Scientist: The target is the ferric uptake regulator from Mollicutes.

Target sequence: MIHLSKTQQTKYKQIVEKLKLKKIRLTDIRSIVIKMLIVSDHLTIQQIINNLESEINNINVMSVYNTIDLLLKEHIVFANTFNGKDISYEIAADKSVHLKCDDCLKVIHLDDKSIENYHFLELLDLCEKNGIKLSHFKIEGHGYCLECSSKENK

Starting minibinder sequence: NEEEIFLIELKILISLAKKQEGIYDMQVFLMAKVLFQNASEKQREKIREEFKKNGLDKLLSIVEKVSQ

Computed backbone of the complex, before any changes:
């Protein structure tokens, strides 16, 4: 049984309500995967399978595909990497910033807690003045990492 | 088991990329890069085959350029 803190329970309820509004069924597998992603920073597919096998007998790996595919398409989950070697999955933050080097394609995900209080209030106000009250957003920055920038300047 | 994980992640990547119609977000880019870089040559040929079959030639071109 996965224990959720009060904050985590609030996040879980928000996700369940989003699925309900889109008339997406909350199966036992979907519920367990959402909870494990909420309590974990990030998980690989192998880790998700291993955790499901401890909760449910006879897990079909296609169930994992169907669940992760759904959660990605609904913007509940985001695929990322922390070491450039493994794909991991995490609950999508309400605000996120990713940076990409256009030469080597290195991707850096800025820390979500650092972004929470960054100066986005003017952006949110502008969007609301134009008729949209943002509930969440992603920023993708494109540029050149220091390694690639140094090579170009020589 | 490793082959099974590879096929699952490739299938997820293709499903996401097809919805984006040639303007790929950062997670699709990241997934494609990681899968291609970690792939054996046999797995890379599978990626090429599936990307071409699913209209992802632009993504394939970008990923191959970075992985050279």
């Amino acid at each position: 049984m996965i224990h959720l803190s009060k904050t985590q329970q609030t996040k879980y309820k928000q996700i369940v309500e989003k699925l309900k509004l889109k008339k997406i069924r909350l199966t036992d597998i979907r519920s367990i995967v959402i909870k494990m992603l909420i309590v974990s920073d990030h998980l690989t597919i192998q880790q998700i399978i291993n955790n499901l096998e401890s909760e449910i007998n006879n897990i079909n790996v296609m169930s994992v595909y169907n669940t992760i595919d759904l959660l990605l398409k609904e913007h509940i989950v985001f695929a990322n990497t922390f070491n450039g070697k493994d794909i991991s999955y995490e609950i999508a933050a309400d605000k996120s910033v990713h940076l990409k080097c256009d030469d080597c394609l290195k991707v850096i995900h800025l820390d979500d807690k650092s972004i929470e209080n960054y100066h986005f209030l003017e952006l949110l106000d502008l969007c609301e003045k134009n008729g949209i009250k943002l509930s969440h957003f992603k920023i993708e920055g494109h540029g050149y990492c220091l390694e690639c920038s140094s090579k170009e300047n020589k | 088991n490793e082959e099974e994980i590879f096929l699952i992640e490739l299938k997820i990547l293709i499903s996401l990329a097809k919805k984006q119609e040639g303007i790929y977000d950062m997670q699709v880019f990241l997934m494609a890069k990681v899968l291609f870089q970690n792939a054996s040559e046999k797995q890379r040929e599978k990626i090429r085959e599936e990307f071409k079959k699913n209209g992802l030639d632009k993504l394939l071109s970008i990923v191959e350029k970075v992985s050279q």

All structures and binding outcomes here are computational estimates, and none has been measured.

What is the verdict on Val34Gln in the binder: tighter, looser or the same binding?

Colleague: Looser, by prediction. Val34, on the binder's second helix, rests against the target's Asp86 and Ile87. With glutamine there is no reliable bound structure to inspect, but a longer, polar side chain may suit that spot less well than compact, nonpolar valine. The starting design remains the incumbent.

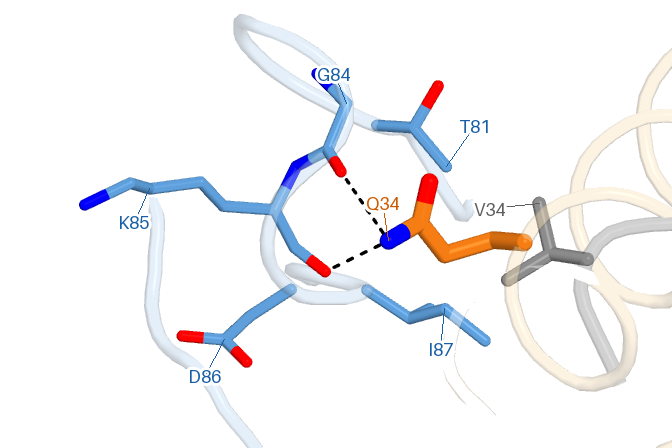
Val34Gln, with the old side chain in gray, the new one in orange, and target residues including Asp86 and Ile87 in blue. The close-ups each come from a single predicted structure, whose polar contacts are dashed; the text follows the consensus of the predictions, so the two can differ.

Scientist: Could you say whether Glu9Phe is a favourable change for binding?

Colleague: No, it is predicted to be very unfavourable. Glu9, on the binder's first helix, lies against target Ile45 and Ile87. Those neighbours are hydrophobic, yet the phenylalanine variant cannot be placed with confidence. Perhaps a rigid ring does not fit where flexible glutamate does. Glu9 stays.

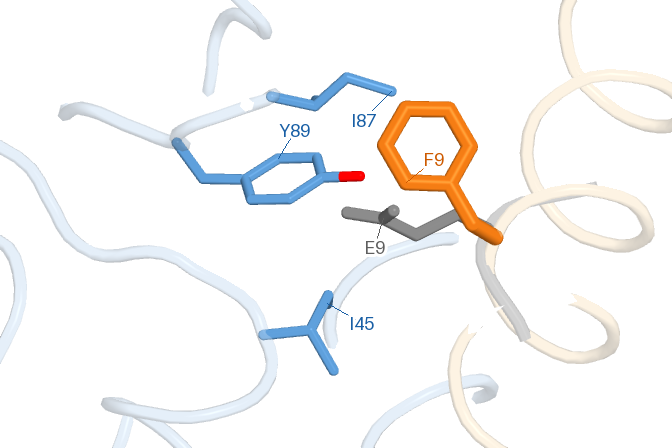
Glu9Phe laid onto the earlier design's pose, beside target Ile45, Ile87 and Tyr89.

Scientist: How would you describe the impact of Gln27Arg/Phe29Met?

Colleague: Negative, the predictions say. On the second helix, Gln27 touches target Phe78 and Ala79 and hydrogen-bonds to the Ala79 backbone, while binder Phe29 only grazes target Lys100. The new contacts are uncertain. Losing the glutamine's bond could be the cost, but the two substitutions cannot be separated, and neither is kept.

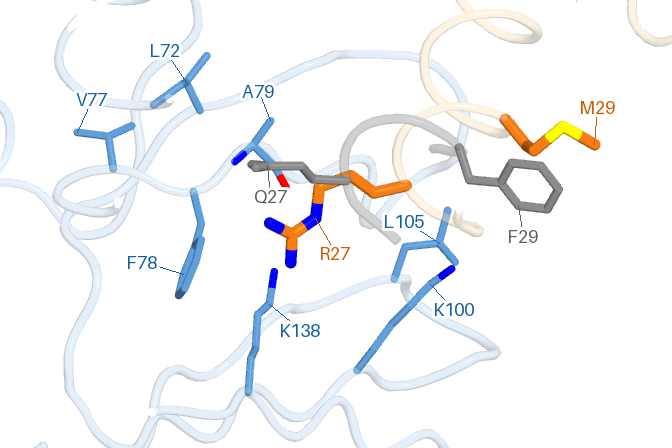
Gln27Arg/Phe29Met, with target residues including Phe78, Ala79 and Lys100.

Scientist: Does the Leu16Gln variant outperform the incumbent?

Colleague: Yes, it is predicted to bind better, and it becomes the incumbent. Leu16, on the first helix, leans on target Leu72. Glutamine keeps that contact and adds hydrogen bonds to both the side chain and backbone of target Asp69. Elsewhere, binder Asn38 gains contact with target Lys85, while binder Ser15 loses its bond to target Lys73 and binder Leu35 leaves target Ile87. The amide's new bonds probably outweigh those losses.

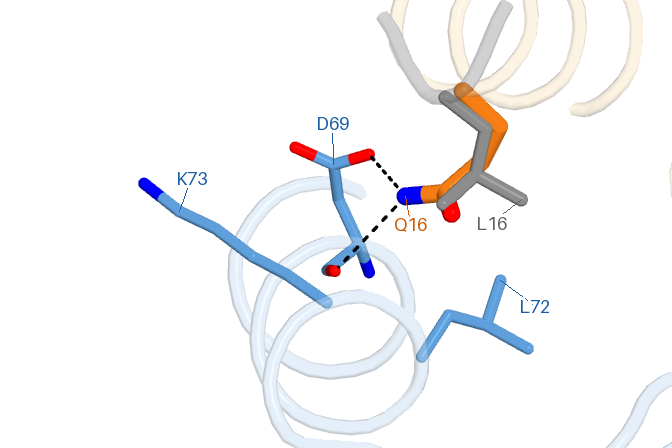
Leu16Gln, with target Asp69, Leu72 and Lys73.

Scientist: With Gln16 in place, is Gln27Val tighter, looser or the same?

Colleague: Much looser, as modelled, so Gln27 stays. This variant changes position 27 alone and yields no trustworthy arrangement. Valine's side chain cannot replace the hydrogen bond to the backbone of target Ala79, and may be too short to reach target Phe78. That suggests glutamine's length and polar tip matter here.

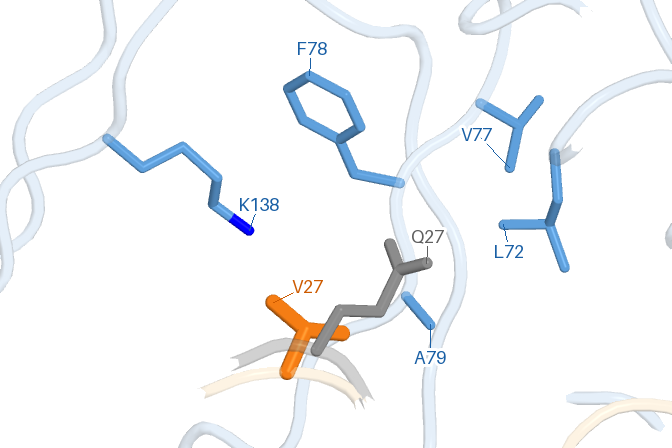
Gln27Val, with target residues including Val77, Phe78 and Ala79.

Scientist: Is Gln27Arg/Val34Phe a favourable change?

Colleague: No, it is computed to be strongly unfavourable, and both are dropped. In the incumbent, Gln27 bonds to target Ala79, and Val34 nestles against the target loop at Thr81, Lys85, Asp86 and Ile87. How the variant would sit is unclear. Phenylalanine may crowd the loop while arginine disrupts the bond, though either could account for most of the loss.

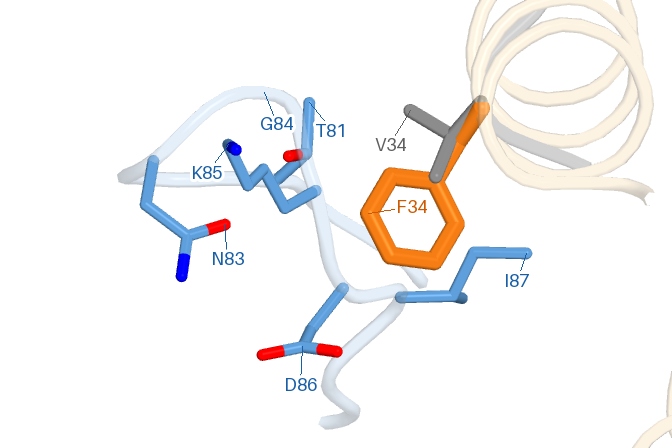
Val34Phe laid onto the earlier design's pose, with target residues including Thr81, Lys85, Asp86 and Ile87.

Scientist: What impact does Met26Asp have on binding?

Colleague: A large positive one is predicted, making this the new incumbent. Met26, on the second helix, contacts target His98, Lys100 and Glu140. Aspartate hydrogen-bonds to His98, forms a salt bridge with target Lys138, touches target Val107 and bonds through its own backbone to Glu140. Binder Asn38 also gains a bond to the backbone of target Gly84. These polar partners seem to more than compensate for bringing a negative charge close to Glu140.

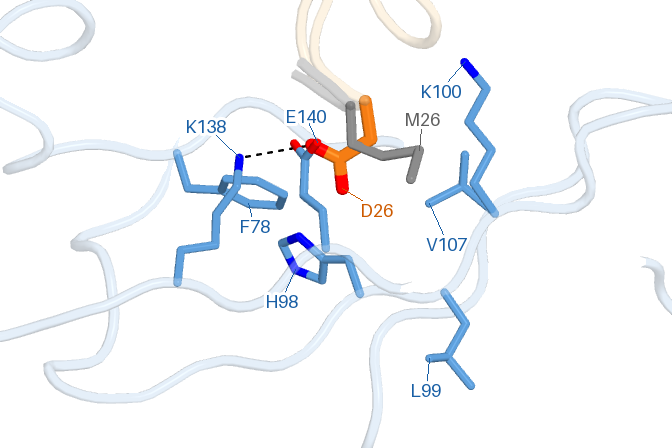
Met26Asp, with target residues including His98, Lys100, Lys138 and Glu140.

Scientist: Does Ser15Ile outperform this incumbent carrying Gln16 and Asp26?

Colleague: No, it is expected to underperform badly. Ser15, on the first helix, hydrogen-bonds to target Asp69. The variant has no dependable modelled position, but isoleucine lacks the hydroxyl and would presumably put branched, greasy bulk beside a charged group. Serine is retained.

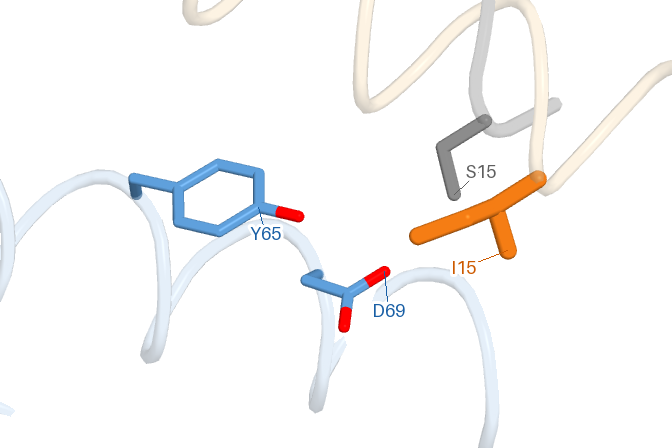
Ser15Ile, with target Tyr65 and Asp69.

Scientist: What is your verdict on Ile5His/Gln27Met?

Colleague: Looser predicted binding, so the incumbent stands. On the first helix, histidine touches target Ile45 and Gln46 just as Ile5 does. Methionine at binder position 27 lies against target Leu72, Phe78 and Ala79 but gives up the bond to the Ala79 backbone. Binder Glu9 gains a bond to target Tyr89. The extra contacts may not replace the glutamine's bond, though histidine could also contribute to the decline.

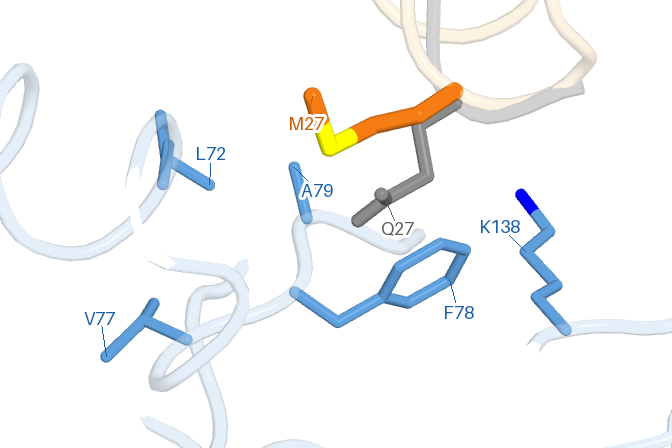
Gln27Met, with target residues including Leu72, Phe78 and Ala79.

Scientist: Would Gln16Leu/Val34Trp be favourable for binding?

Colleague: No, it is highly unfavourable in the predictions and is set aside. Returning to leucine keeps the contact with target Leu72 but removes the bonds to target Asp69. Tryptophan touches Thr81 and Gly84 of the target loop, abandoning Lys85, Asp86 and Ile87, and binder Asn38 loses some of its hold on that loop. Binder Glu9 and Ser15 gain hydrogen bonds without rescuing the variant. Leucine already ranks below glutamine at position 16, so tryptophan's share is uncertain.

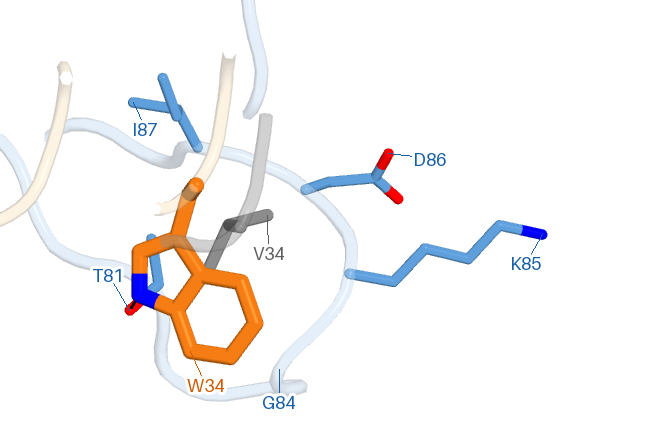
Val34Trp, with target Thr81, Gly84, Lys85, Asp86 and Ile87.

Scientist: How would you describe the effect of Leu13Ile/Lys19Glu?

Colleague: Positive, by prediction, and both join the incumbent. They sit on the first helix, where position 13 makes no lasting target contact with either side chain. Lys19 only brushes target Asp69 and Lys73, whereas glutamate settles against Lys73 in a salt bridge. Binder Phe29 loses contact with target Lys100. Turning a like-charge pair into an attractive one is the plausible explanation, although no variant isolates it.

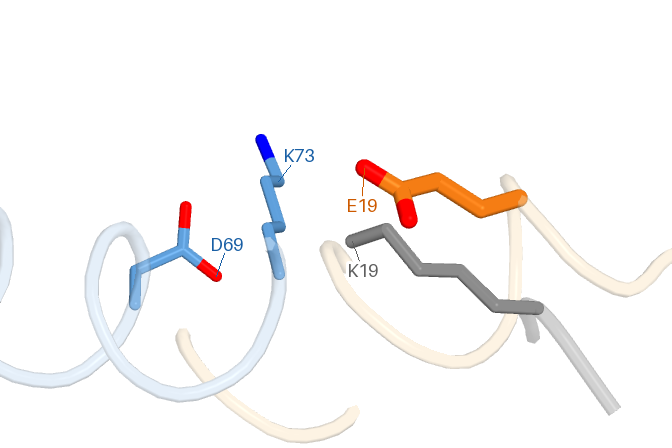
Lys19Glu, with target Asp69 and Lys73.

Scientist: Does Ser15Trp bind better than that incumbent?

Colleague: No, it is predicted to fall far short. In the incumbent, Ser15 hydrogen-bonds to both Asp69 and Lys73 of the target. No convincing complex emerges with tryptophan, whose large ring probably cannot fit where a small hydroxyl serves these charged partners. Ser15 stays.

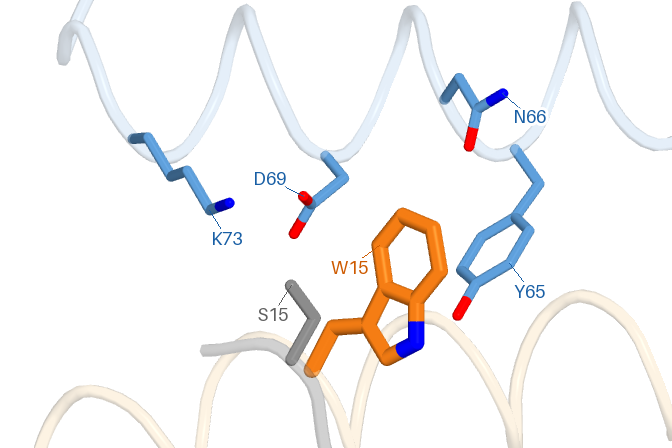
Ser15Trp, with target Tyr65, Asn66, Asp69 and Lys73.

Scientist: And Ser15Arg: tighter, looser or the same?

Colleague: Looser, as computed, and it is not kept. Arginine trades serine's hydrogen bonds for a salt bridge with target Asp69, but brings its positive charge near target Lys73. Binder Met31 gains contact with target Leu72, and binder Glu4 loses target Val61. The salt bridge may explain why arginine costs less than isoleucine or tryptophan, while small, neutral serine appears to suit both neighbouring charges.

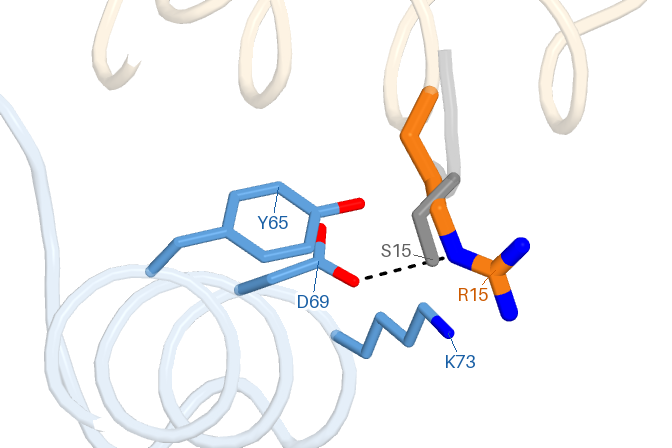
Ser15Arg, with target Tyr65, Asp69 and Lys73.

Scientist: Could you say whether Ile8Thr/Ile12Trp is favourable?

Colleague: It is predicted to be very unfavourable, so both isoleucines remain. They form a hydrophobic patch on the first helix, with Ile8 against target Ile45, Val61 and Tyr65, and Ile12 against target Tyr65 and Ile68. The variant's placement is unresolved. Threonine may leave the patch underfilled and more polar, and tryptophan may overfill it, but their effects cannot be told apart.

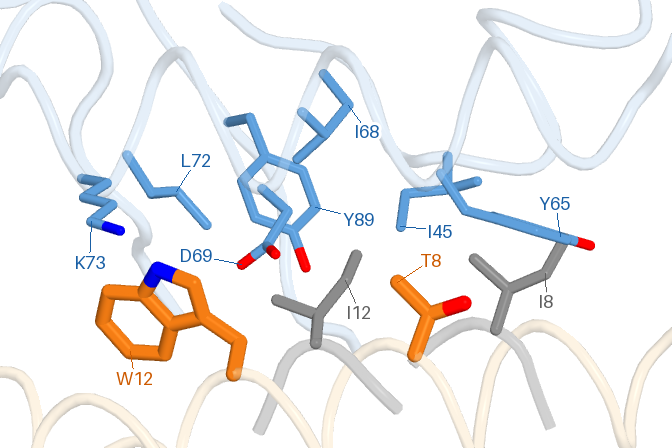
Ile8Thr/Ile12Trp, with target residues including Ile45, Tyr65 and Ile68.

Scientist: What is the impact of Val34His?

Colleague: Strongly negative, in the predictions. Histidine keeps valine's contacts with the target loop and adds hydrogen bonds to its backbone at Gly84, Lys85 and Asp86. Binder Phe29 and Val66 also gain contact with target Leu105, and binder Met31 with target Tyr89. The contacts therefore do not explain the result. Valine stays.

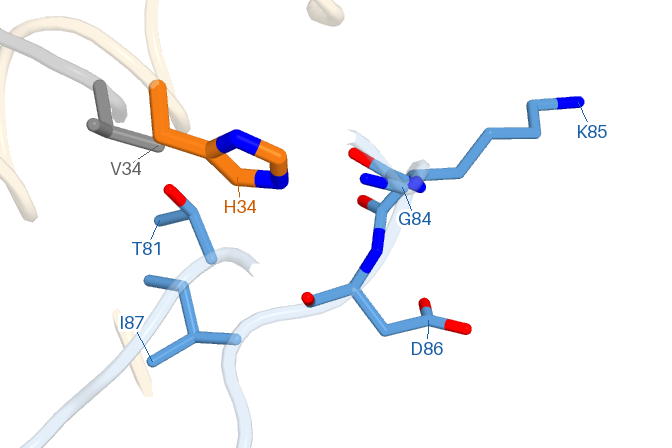
Val34His, with target Thr81, Gly84, Lys85, Asp86 and Ile87.

Scientist: Does the Lys11Tyr variant outperform the incumbent?

Colleague: No, its modelled binding is weaker, and lysine is retained. Lys11, on the first helix, lies across target Met62 and Tyr65, while tyrosine touches only Tyr65. Binder Leu30 also loses target Asn80, and binder Asn38 its bond to target Gly84. Lysine's flexible chain may follow this surface better than a rigid ring.

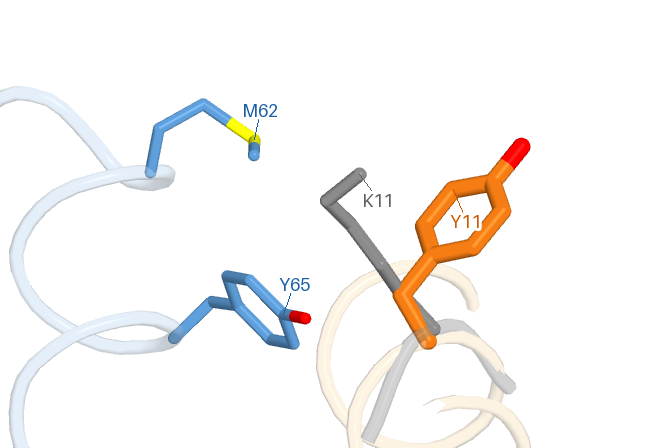
Lys11Tyr, with target Met62 and Tyr65.

Scientist: What is the verdict on Gln27Arg/Asn38Asp?

Colleague: Far looser, by prediction, so neither is carried forward. Arginine touches target Phe78 but lacks glutamine's bond to target Ala79 and approaches the like charge of target Lys138. Asn38, on the second helix, bonds to the backbone of target Gly84 and Lys85, whereas aspartate hardly reaches Lys85. Binder Leu30 loses target Asn80 too. Aspartate cannot donate hydrogen bonds as an amide does, so both substitutions plausibly contribute.

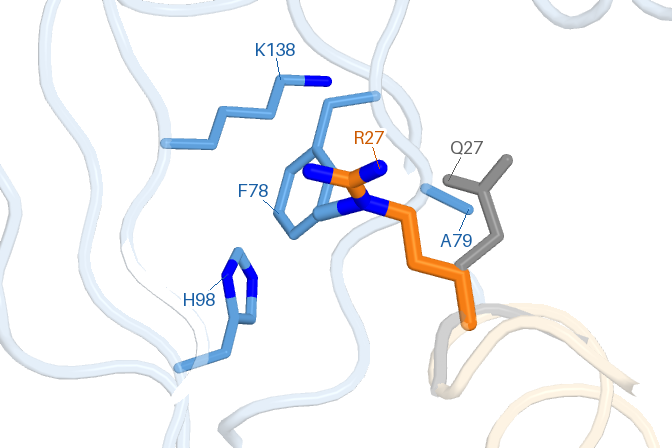
Gln27Arg, with the old binder laid onto the new pose, beside target Phe78, Ala79, His98 and Lys138.

Scientist: Is Ile12Val/Glu19Phe a favourable change?

Colleague: No, it is computed to be unfavourable, and the incumbent holds. The shorter valine keeps target Tyr65 but no longer reaches target Ile68. Phenylalanine still touches target Lys73 but cannot form glutamate's salt bridge. Either loss could explain the decline.

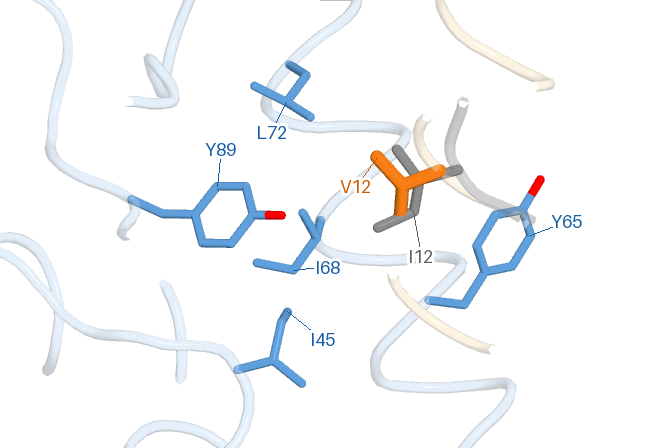
Ile12Val, with target residues including Tyr65 and Ile68.

Scientist: Which design is best overall?

Colleague: The one carrying Leu13Ile/Leu16Gln/Lys19Glu/Met26Asp. It has a confidently modelled interface and is predicted to bind far better than the start.

Its sequence: NEEEIFLIELKIIISQAKEQEGIYDDQVFLMAKVLFQNASEKQREKIREEFKKNGLDKLLSIVEKVSQ

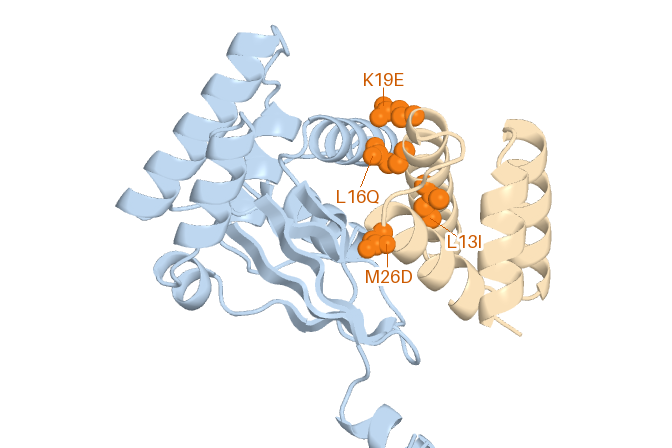
The whole final complex, with the target in pale blue, the binder in pale orange and the side chains that differ from the start as orange spheres.

Scientist: So what does this target want from a binder?

Colleague: On the binder's first helix, the predictions favour medium-sized hydrophobic side chains at positions 5, 8 and 12, covering target Ile45, Val61, Tyr65 and Ile68, with flexible Glu9 and Lys11 alongside. Further along they favour polar partners for target Asp69 and Lys73: a small hydroxyl at 15, an amide at 16 and, probably, a negative charge at 19.

On the second helix, they favour aspartate over methionine at 26, although its bonds to target His98 and Lys138 do not persist in the final model, so the reason is tentative. They also favour amides at 27 and probably 38 to bond with the target backbone, and compact valine at 34 against the target loop, with binder Leu30 and Met31 supplying nonpolar contact nearby.

The predictions argue against bulk at binder position 15, aromatic rings at 9 and 11, larger side chains at 34 and giving up Gln27. As Val34His shows, extra contacts alone do not guarantee better predicted binding.